User: Which surface of the BC1872 family protein from Brevibacillus fortis does this antibody Fv cover?

Target: MTEKQIIETLATKGMEWELGRHAGELFWFEKGLLKTKEKDWNPLQNIADAWQVVEKIKEQTHFFVLSYAEDNEKYAWQADFDDVSVQKIGTGMTVQEAICNAALKVVTLTKR

Starting Fv: VH: EVQLQQSGAELVKPGASVKLSCTSSGFTSSNAVIQWVKQRPEEGLEWIGRIITASGRTKYDPKFQGKATITVDTSSNTAYLQLNSLTSEDTALYYCTRGPVSDPDVMAYWGQGTLVTVSA VL: DIQMTQSPASLSASVGETVTITCRASGNVDDELSWFQQKQGKSPQLLVYSASNLADGVPSRFSGSGSGTQYSLKINSLQPEDFGTYYCQHYLLYPLTFGGGTKLEIK

A model of the two together, with the target as the first chain:
Amino acid sequence: MTEKQIIETLATKGMEWELGRHAGELFWFEKGLLKTKEKDWNPLQNIADAWQVVEKIKEQTHFFVLSYAEDNEKYAWQADFDDVSVQKIGTGMTVQEAICNAALKVVTLTKR
Amino acid sequence: EVQLQQSGAELVKPGASVKLSCTSSGFTSSNAVIQWVKQRPEEGLEWIGRIITASGRTKYDPKFQGKATITVDTSSNTAYLQLNSLTSEDTALYYCTRGPVSDPDVMAYWGQGTLVTVSA
Amino acid sequence: DIQMTQSPASLSASVGETVTITCRASGNVDDELSWFQQKQGKSPQLLVYSASNLADGVPSRFSGSGSGTQYSLKINSLQPEDFGTYYCQHYLLYPLTFGGGTKLEIK
């Protein structure tokens, strides 16, 4: 998946947002309420945006752990929603990547 | 160097319980996915379950619900597999596994195995 | 539950030959699939993860391929040390399951 596809999947399936126009620009909407400009929301790069994803997804799973792990001179951030059905801890070199990778697995396999 | 060292062979009677250990060394992080795998003589591999050591959360194959209990002592980097109500079907080699930090669900590291023999 | 079916169950081949072992999943596993080699009296060893990623230290004559429900492990230029039993395993959904194994014998 491309970065753009990941962001769109997390906005739509993760946050349950819809894309719409307002004053000639694209915005994300939640149940008709304006949230943010489409171009300004990027949970892969912005930690505040990634945290919105955490708060939304953990409403479903009721669990979230974020950790930093290191061995053999390798390291990763690890994000775990501990979803009932899937075995995927999200990992990445940044906190945002780990969160997005974990959330993506949850929403693509559990929210169909 | 990363190693998983398992406890020694067990000879036990039917109906008893046994607790196997798996100690990690060479890791700098205490968080891991530790998984347990069963192999009966001349047979294939069966997944028992796993524990996420930082949270203590477990998942099991339904076939091992009630049979197996996985726990961890993070202060000693040791995971445990307890097997209850032993029968001859529990005679097997038991492995622990651990993944690398980048792919924690992958069984990259294996212990040497612990043989459990259930004999009347 | 996703079941893994390996074929063939056993295989005899000569040194220098190329062999292919296949693994079929009863449902899509999204490339969350590993291959293991187990030599007599030893622990299994990871060869391939994520369907096609070679584990550290594994010779390049090993390769994994496939997608969805169909996966293969290929061994080019078979060496004497390659005999043993090979297993596939998915790790997409609980419970995790292994294939039944493929015994590779050198003739």

Advisor: It mainly covers the strands and connecting loops from F63 to T91, plus helical K105, T108 and L109 and the terminal R112. Target residues have no prefix, H: and L: mark the heavy and light chains, and numbering is sequential along each chain. All structures and binding effects here are computed, and none has been tested experimentally.

User: What does L:L92D do in CDR-L3?

Advisor: It scores below the start, which remains the current lead. Aspartate forms salt bridges with K88 and R112, but leucine's contact with L109 and backbone hydrogen bond to Q87 disappear, perhaps outweighing that gain.

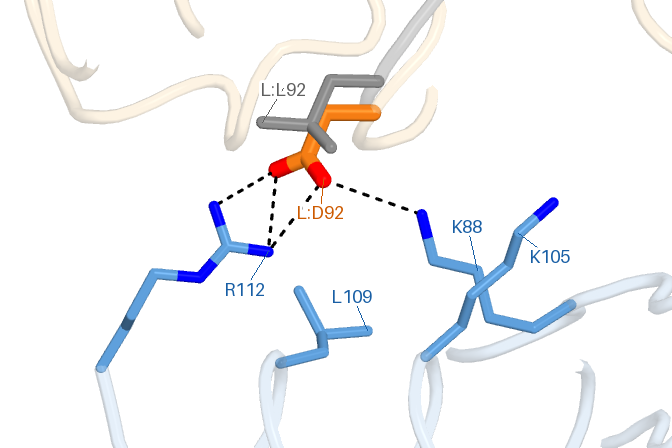
L:L92D near K88, K105, L109 and R112, with the old side chain gray, the new one orange and target residues blue. In every panel, a dashed line is a polar contact in that particular model; the text goes by what most predictions agree on, which may be fewer bonds.

User: And H:F27K/H:V101Y, in CDR-H1 and CDR-H3?

Advisor: The pair is predicted to be deleterious. Lysine loses phenylalanine's contact with D71. Valine nestles among A69, D71, K74 and Y75, whereas tyrosine keeps only D71, suggesting it is too bulky, though either change could be responsible.

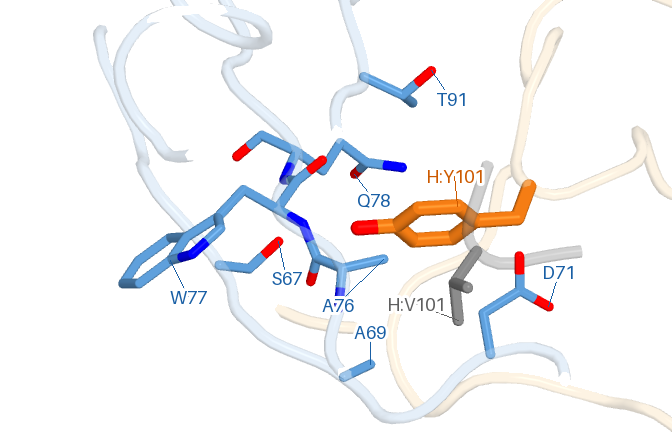
H:V101Y beside A69, D71, A76 and Q78.

User: What about H:P100R/H:P104Y in CDR-H3?

Advisor: This candidate scores far below the start. H:P104 normally rests on I89 and T91, while H:P100 makes no lasting contact. No reliable binding arrangement emerges, possibly because the prolines shape the loop.

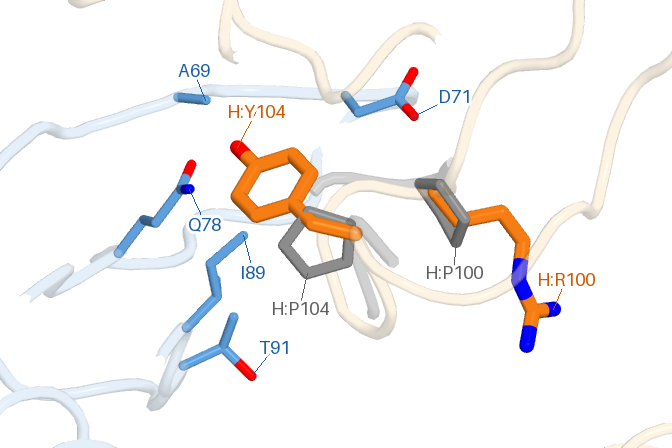
H:P100R/H:P104Y with D71, Q78, I89 and T91.

User: How does H:I52T/L:L93Q fare, in CDR-H2 and CDR-L3?

Advisor: It scores far above the start and becomes the current lead. Isoleucine only grazes D80 and I89, whereas the smaller, polar threonine hydrogen-bonds to Q87. Glutamine gives up leucine's packing against V86 and just brushes L109. The new bond may help, but neither change is tested alone.

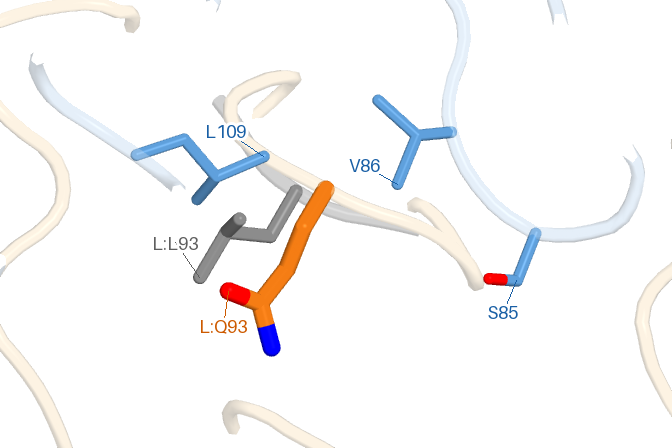
L:L93Q near S85, V86 and L109.

User: Building on that, what does H:R50H do in CDR-H2?

Advisor: It is predicted to be neutral and is not kept. Histidine preserves arginine's hydrogen bond to Q87, so a full positive charge seems unnecessary here.

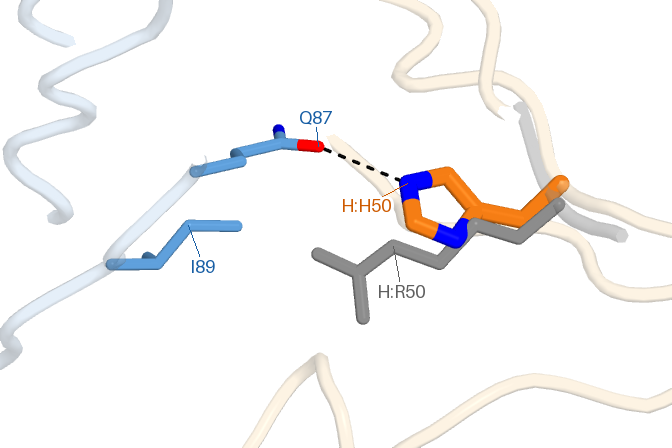
H:R50H beside Q87 and I89.

User: And H:V101L/H:D105F in CDR-H3?

Advisor: It scores below the current lead. Leucine retains only Y75 among valine's partners, while phenylalanine lies against Q87 and I89, replacing an aspartate that hardly meets the target. The Fv shifts, rearranging CDR-H1 contacts around E70 and D71.

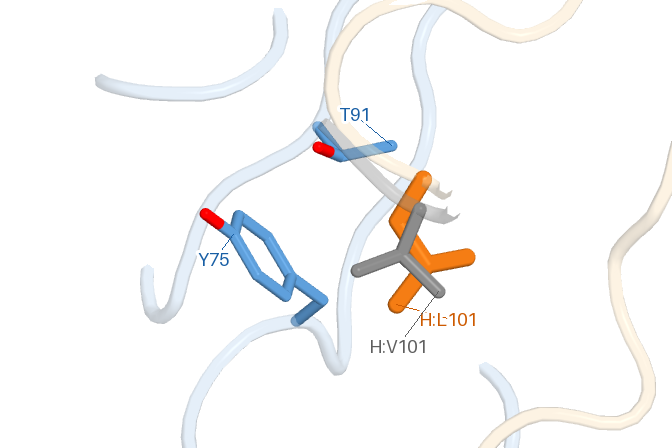
H:V101L near Y75 and T91, with the old binder overlaid on the new pose.

User: What happens with H:T52P?

Advisor: The prediction is strongly deleterious. Proline has no hydroxyl to bond with Q87, and H:R50 loses its bond to Q87 too. That supports a role for threonine's polarity, although proline may also strain the backbone.

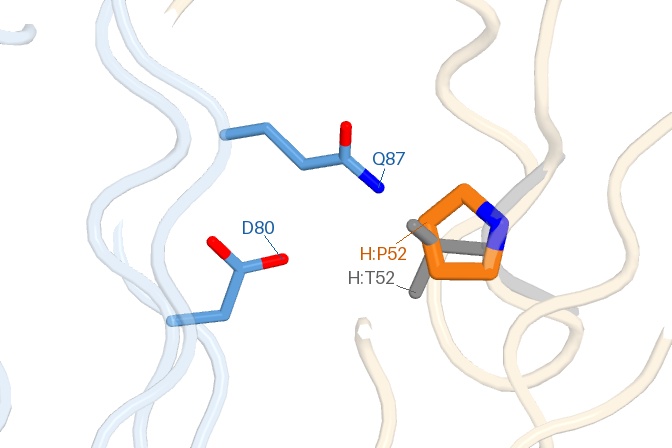
H:T52P with D80 and Q87.

User: How about H:N31F/L:Y94I, in CDR-H1 and CDR-L3?

Advisor: It scores about level, so the current lead stays. Phenylalanine trades a hydrogen bond to Q78 for packing against S67, A69 and Q78, while isoleucine loses tyrosine's hold on Q87. Gains and losses may cancel.

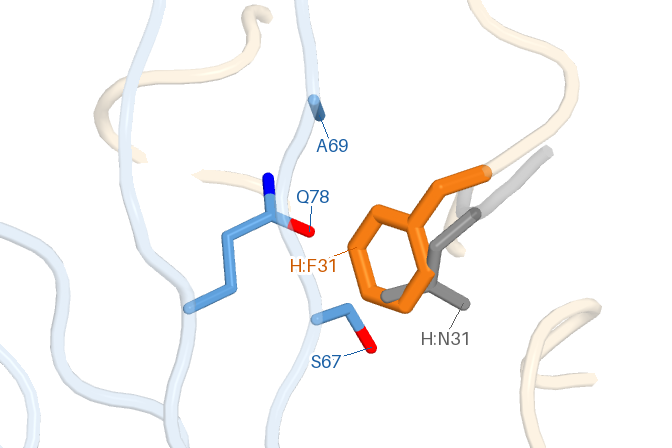
H:N31F beside S67, A69 and Q78.

User: And H:D105E/L:Y94W?

Advisor: This pair is predicted to be neutral and is set aside. Glutamate keeps the negative charge and only skims the target. Tryptophan leans on V84 and S85, perhaps compensating for tyrosine's lost contacts with Q87.

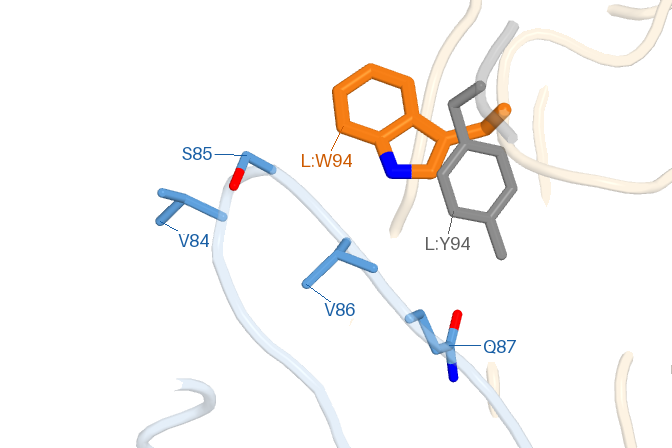
L:Y94W with V84, S85, V86 and Q87.

User: What does L:E32D/L:D56G do, in CDR-L1 and CDR-L2?

Advisor: It scores on a par with the current lead and is not adopted. The shorter aspartate loses the salt bridge to K88, and glycine loses the one to K74. These bridges apparently add little, as is common where water competes for charges.

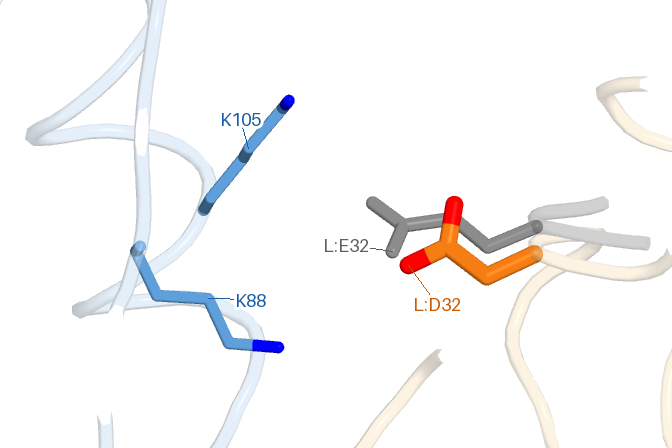
L:E32D near K88 and K105.

User: What about H:V101L alone?

Advisor: It scores far below the current lead. Leucine keeps most of valine's partners, but H:T28 loses its backbone bond to E70, H:V2 leaves D71 and H:P104 leaves T91. The longer side chain may push neighboring segments out of place.

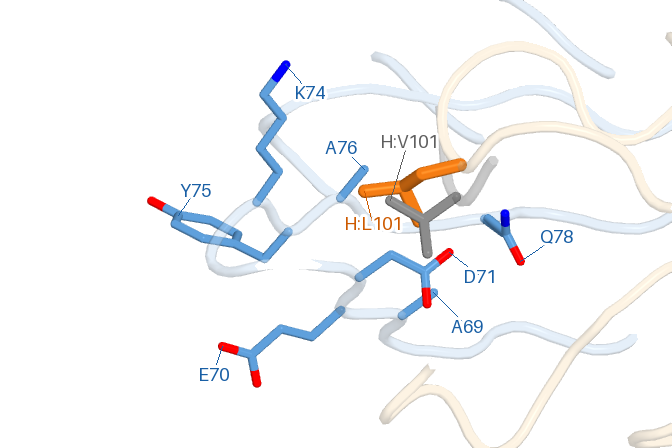
H:V101L among A69, E70, D71, K74, Y75 and A76.

User: And H:F27K alone?

Advisor: The predicted effect is neutral, and phenylalanine stays. Packing against D71 gives way to a backbone hydrogen bond with N72. This points to tyrosine as the problem in H:F27K/H:V101Y, although that candidate has a different background.

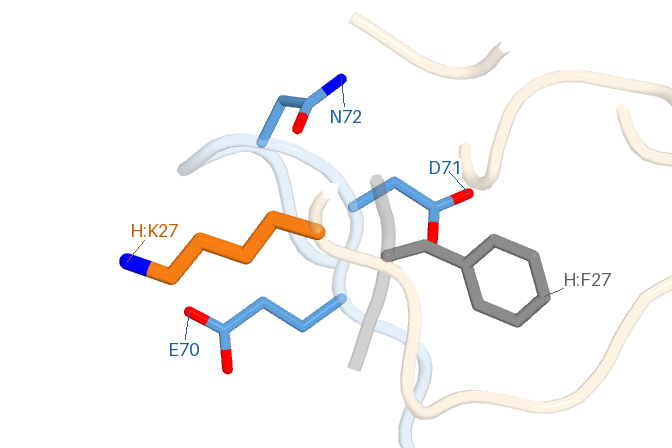
H:F27K beside E70, D71 and N72.

User: How does H:R98K/H:V101A fare in CDR-H3?

Advisor: It scores about the same and is not carried forward. Neither residue at H:98 steadily touches the target. Alanine meets N72 and Y75 as the Fv shifts, and H:N31 gains contacts with S67 and A69, possibly offsetting the smaller side chain.

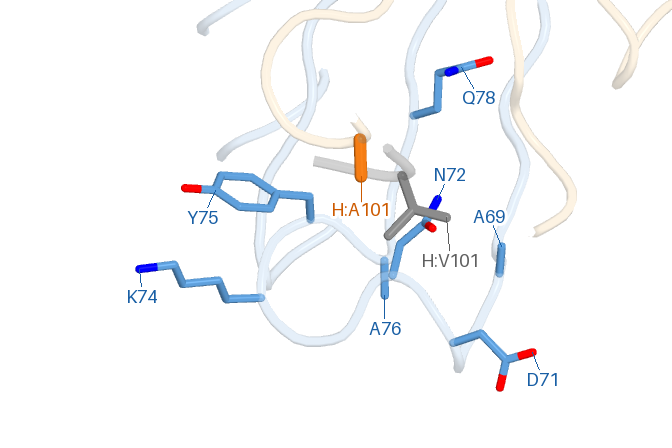
H:V101A near A69, N72, K74 and Y75.

User: What does H:R57Y do in CDR-H2?

Advisor: It is predicted to be deleterious. Tyrosine covers F63, D82, D83 and V84, but lacks arginine's salt bridge to D82 and hydrogen bond to the D83 backbone. This acidic patch seems to prefer charge over extra packing.

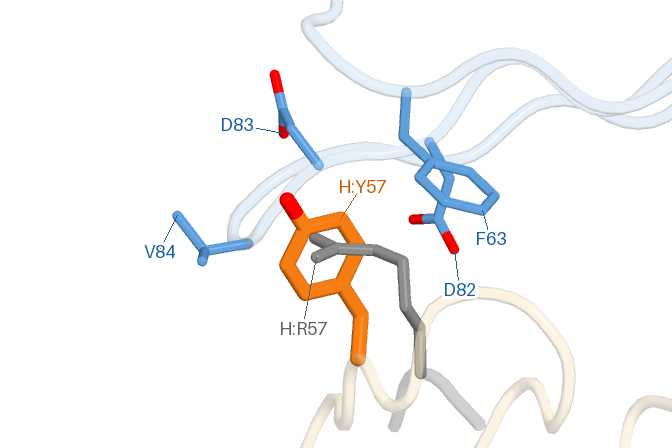
H:R57Y with F63, D82, D83 and V84.

User: And H:D105V?

Advisor: This candidate scores far below the current lead. Aspartate only brushes I89 and K105, whereas valine presses against Q87 and I89, and H:T52 loses its bond to Q87. A hydrophobic group here may disturb the polar contacts around that glutamine.

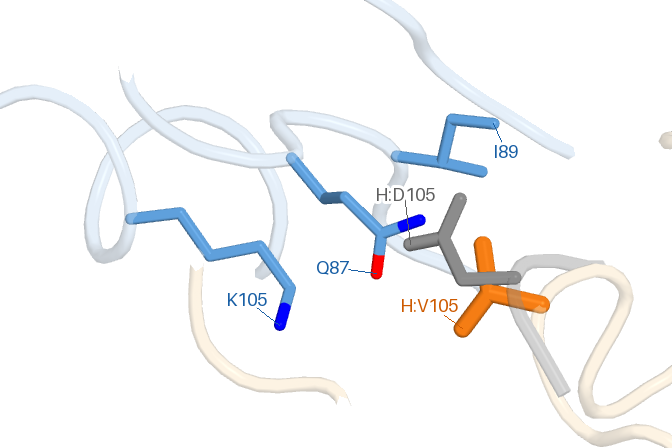
H:D105V beside Q87, I89 and K105.

User: What does L:L92D do with H:I52T/L:L93Q present?

Advisor: Here it is predicted to be beneficial, and this candidate becomes the current lead. Aspartate again exchanges L109 packing for salt bridges with K88 and R112, and L:E32 gains one with K105. In this background leucine already lacks the backbone bond to Q87, so the exchange may cost less than in the starting Fv.

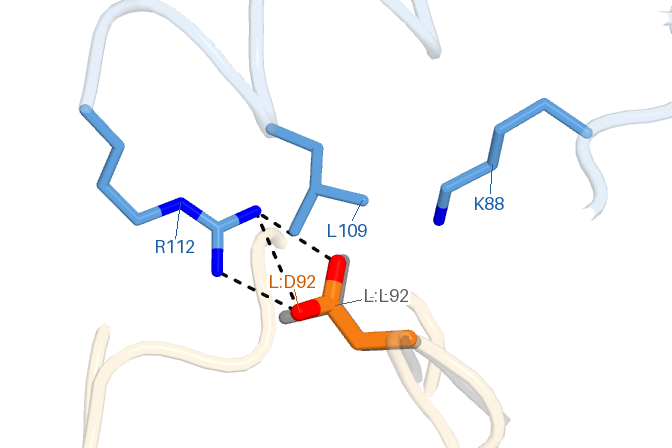
L:L92D near K88, L109 and R112.

User: And H:R57Y on top of that?

Advisor: It scores far below the current lead. Tyrosine touches D82 and V84 but again forfeits the D82 salt bridge and D83 bond. Contact with F63 and the bond from H:T52 to Q87 also vanish.

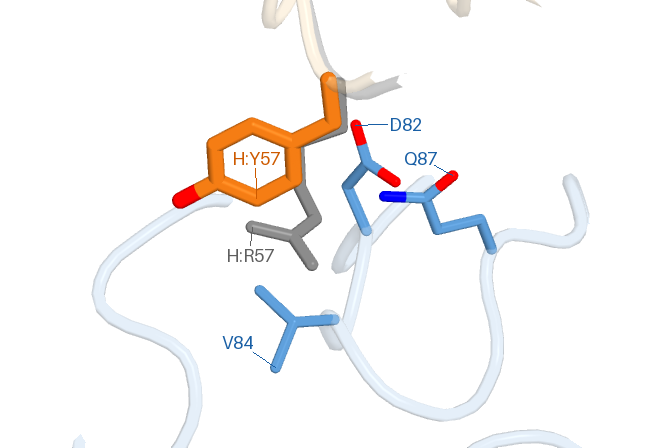
H:R57Y with D82, V84 and Q87, the old binder overlaid on the new pose.

User: What about H:F27Y/H:P104G?

Advisor: It is predicted to be strongly deleterious. Tyrosine keeps the D71 contact, but glycine loses most of proline's packing on I89 and T91. The Fv shifts, and H:S102 loses its backbone bond to T91. A looser CDR-H3 is a plausible cause, though neither change is isolated.

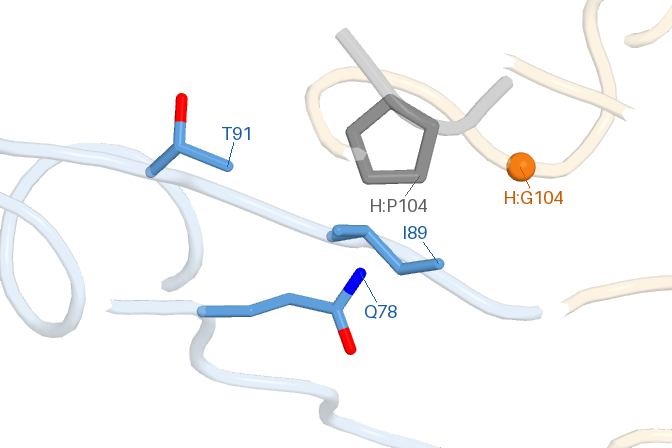
H:P104G beside Q78, I89 and T91.

User: Which design is best overall, and what does this target want?

Advisor: H:I52T/L:L92D/L:L93Q scores far above the start, with a confidently modeled interface.

Its sequence: VH: EVQLQQSGAELVKPGASVKLSCTSSGFTSSNAVIQWVKQRPEEGLEWIGRITTASGRTKYDPKFQGKATITVDTSSNTAYLQLNSLTSEDTALYYCTRGPVSDPDVMAYWGQGTLVTVSA VL: DIQMTQSPASLSASVGETVTITCRASGNVDDELSWFQQKQGKSPQLLVYSASNLADGVPSRFSGSGSGTQYSLKINSLQPEDFGTYYCQHYDQYPLTFGGGTKLEIK

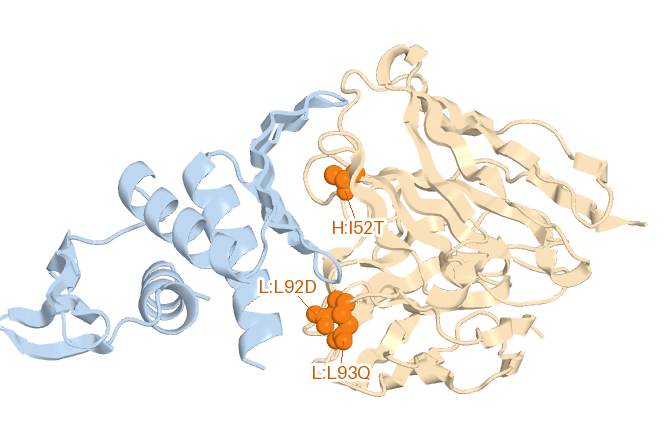
The final complex, with the target pale blue, the binder pale orange and side chains differing from the start as orange spheres.

The predictions favor polar partners around Q87, notably threonine at H:52, with arginine or histidine at H:50. They favor matching charges at particular sites: arginine at H:57 against D82 and, once H:I52T/L:L93Q is present, aspartate at L:92 against K88 and R112. In CDR-H3 they favor a compact residue such as valine at H:101, proline at H:104 over I89 and T91, and an acidic residue at H:105. H:27, L:32 and L:56 appear more tolerant.

They argue against enlarging H:101, replacing both CDR-H3 prolines, or placing proline at H:52, tyrosine at H:57 or a hydrophobic side chain at H:105.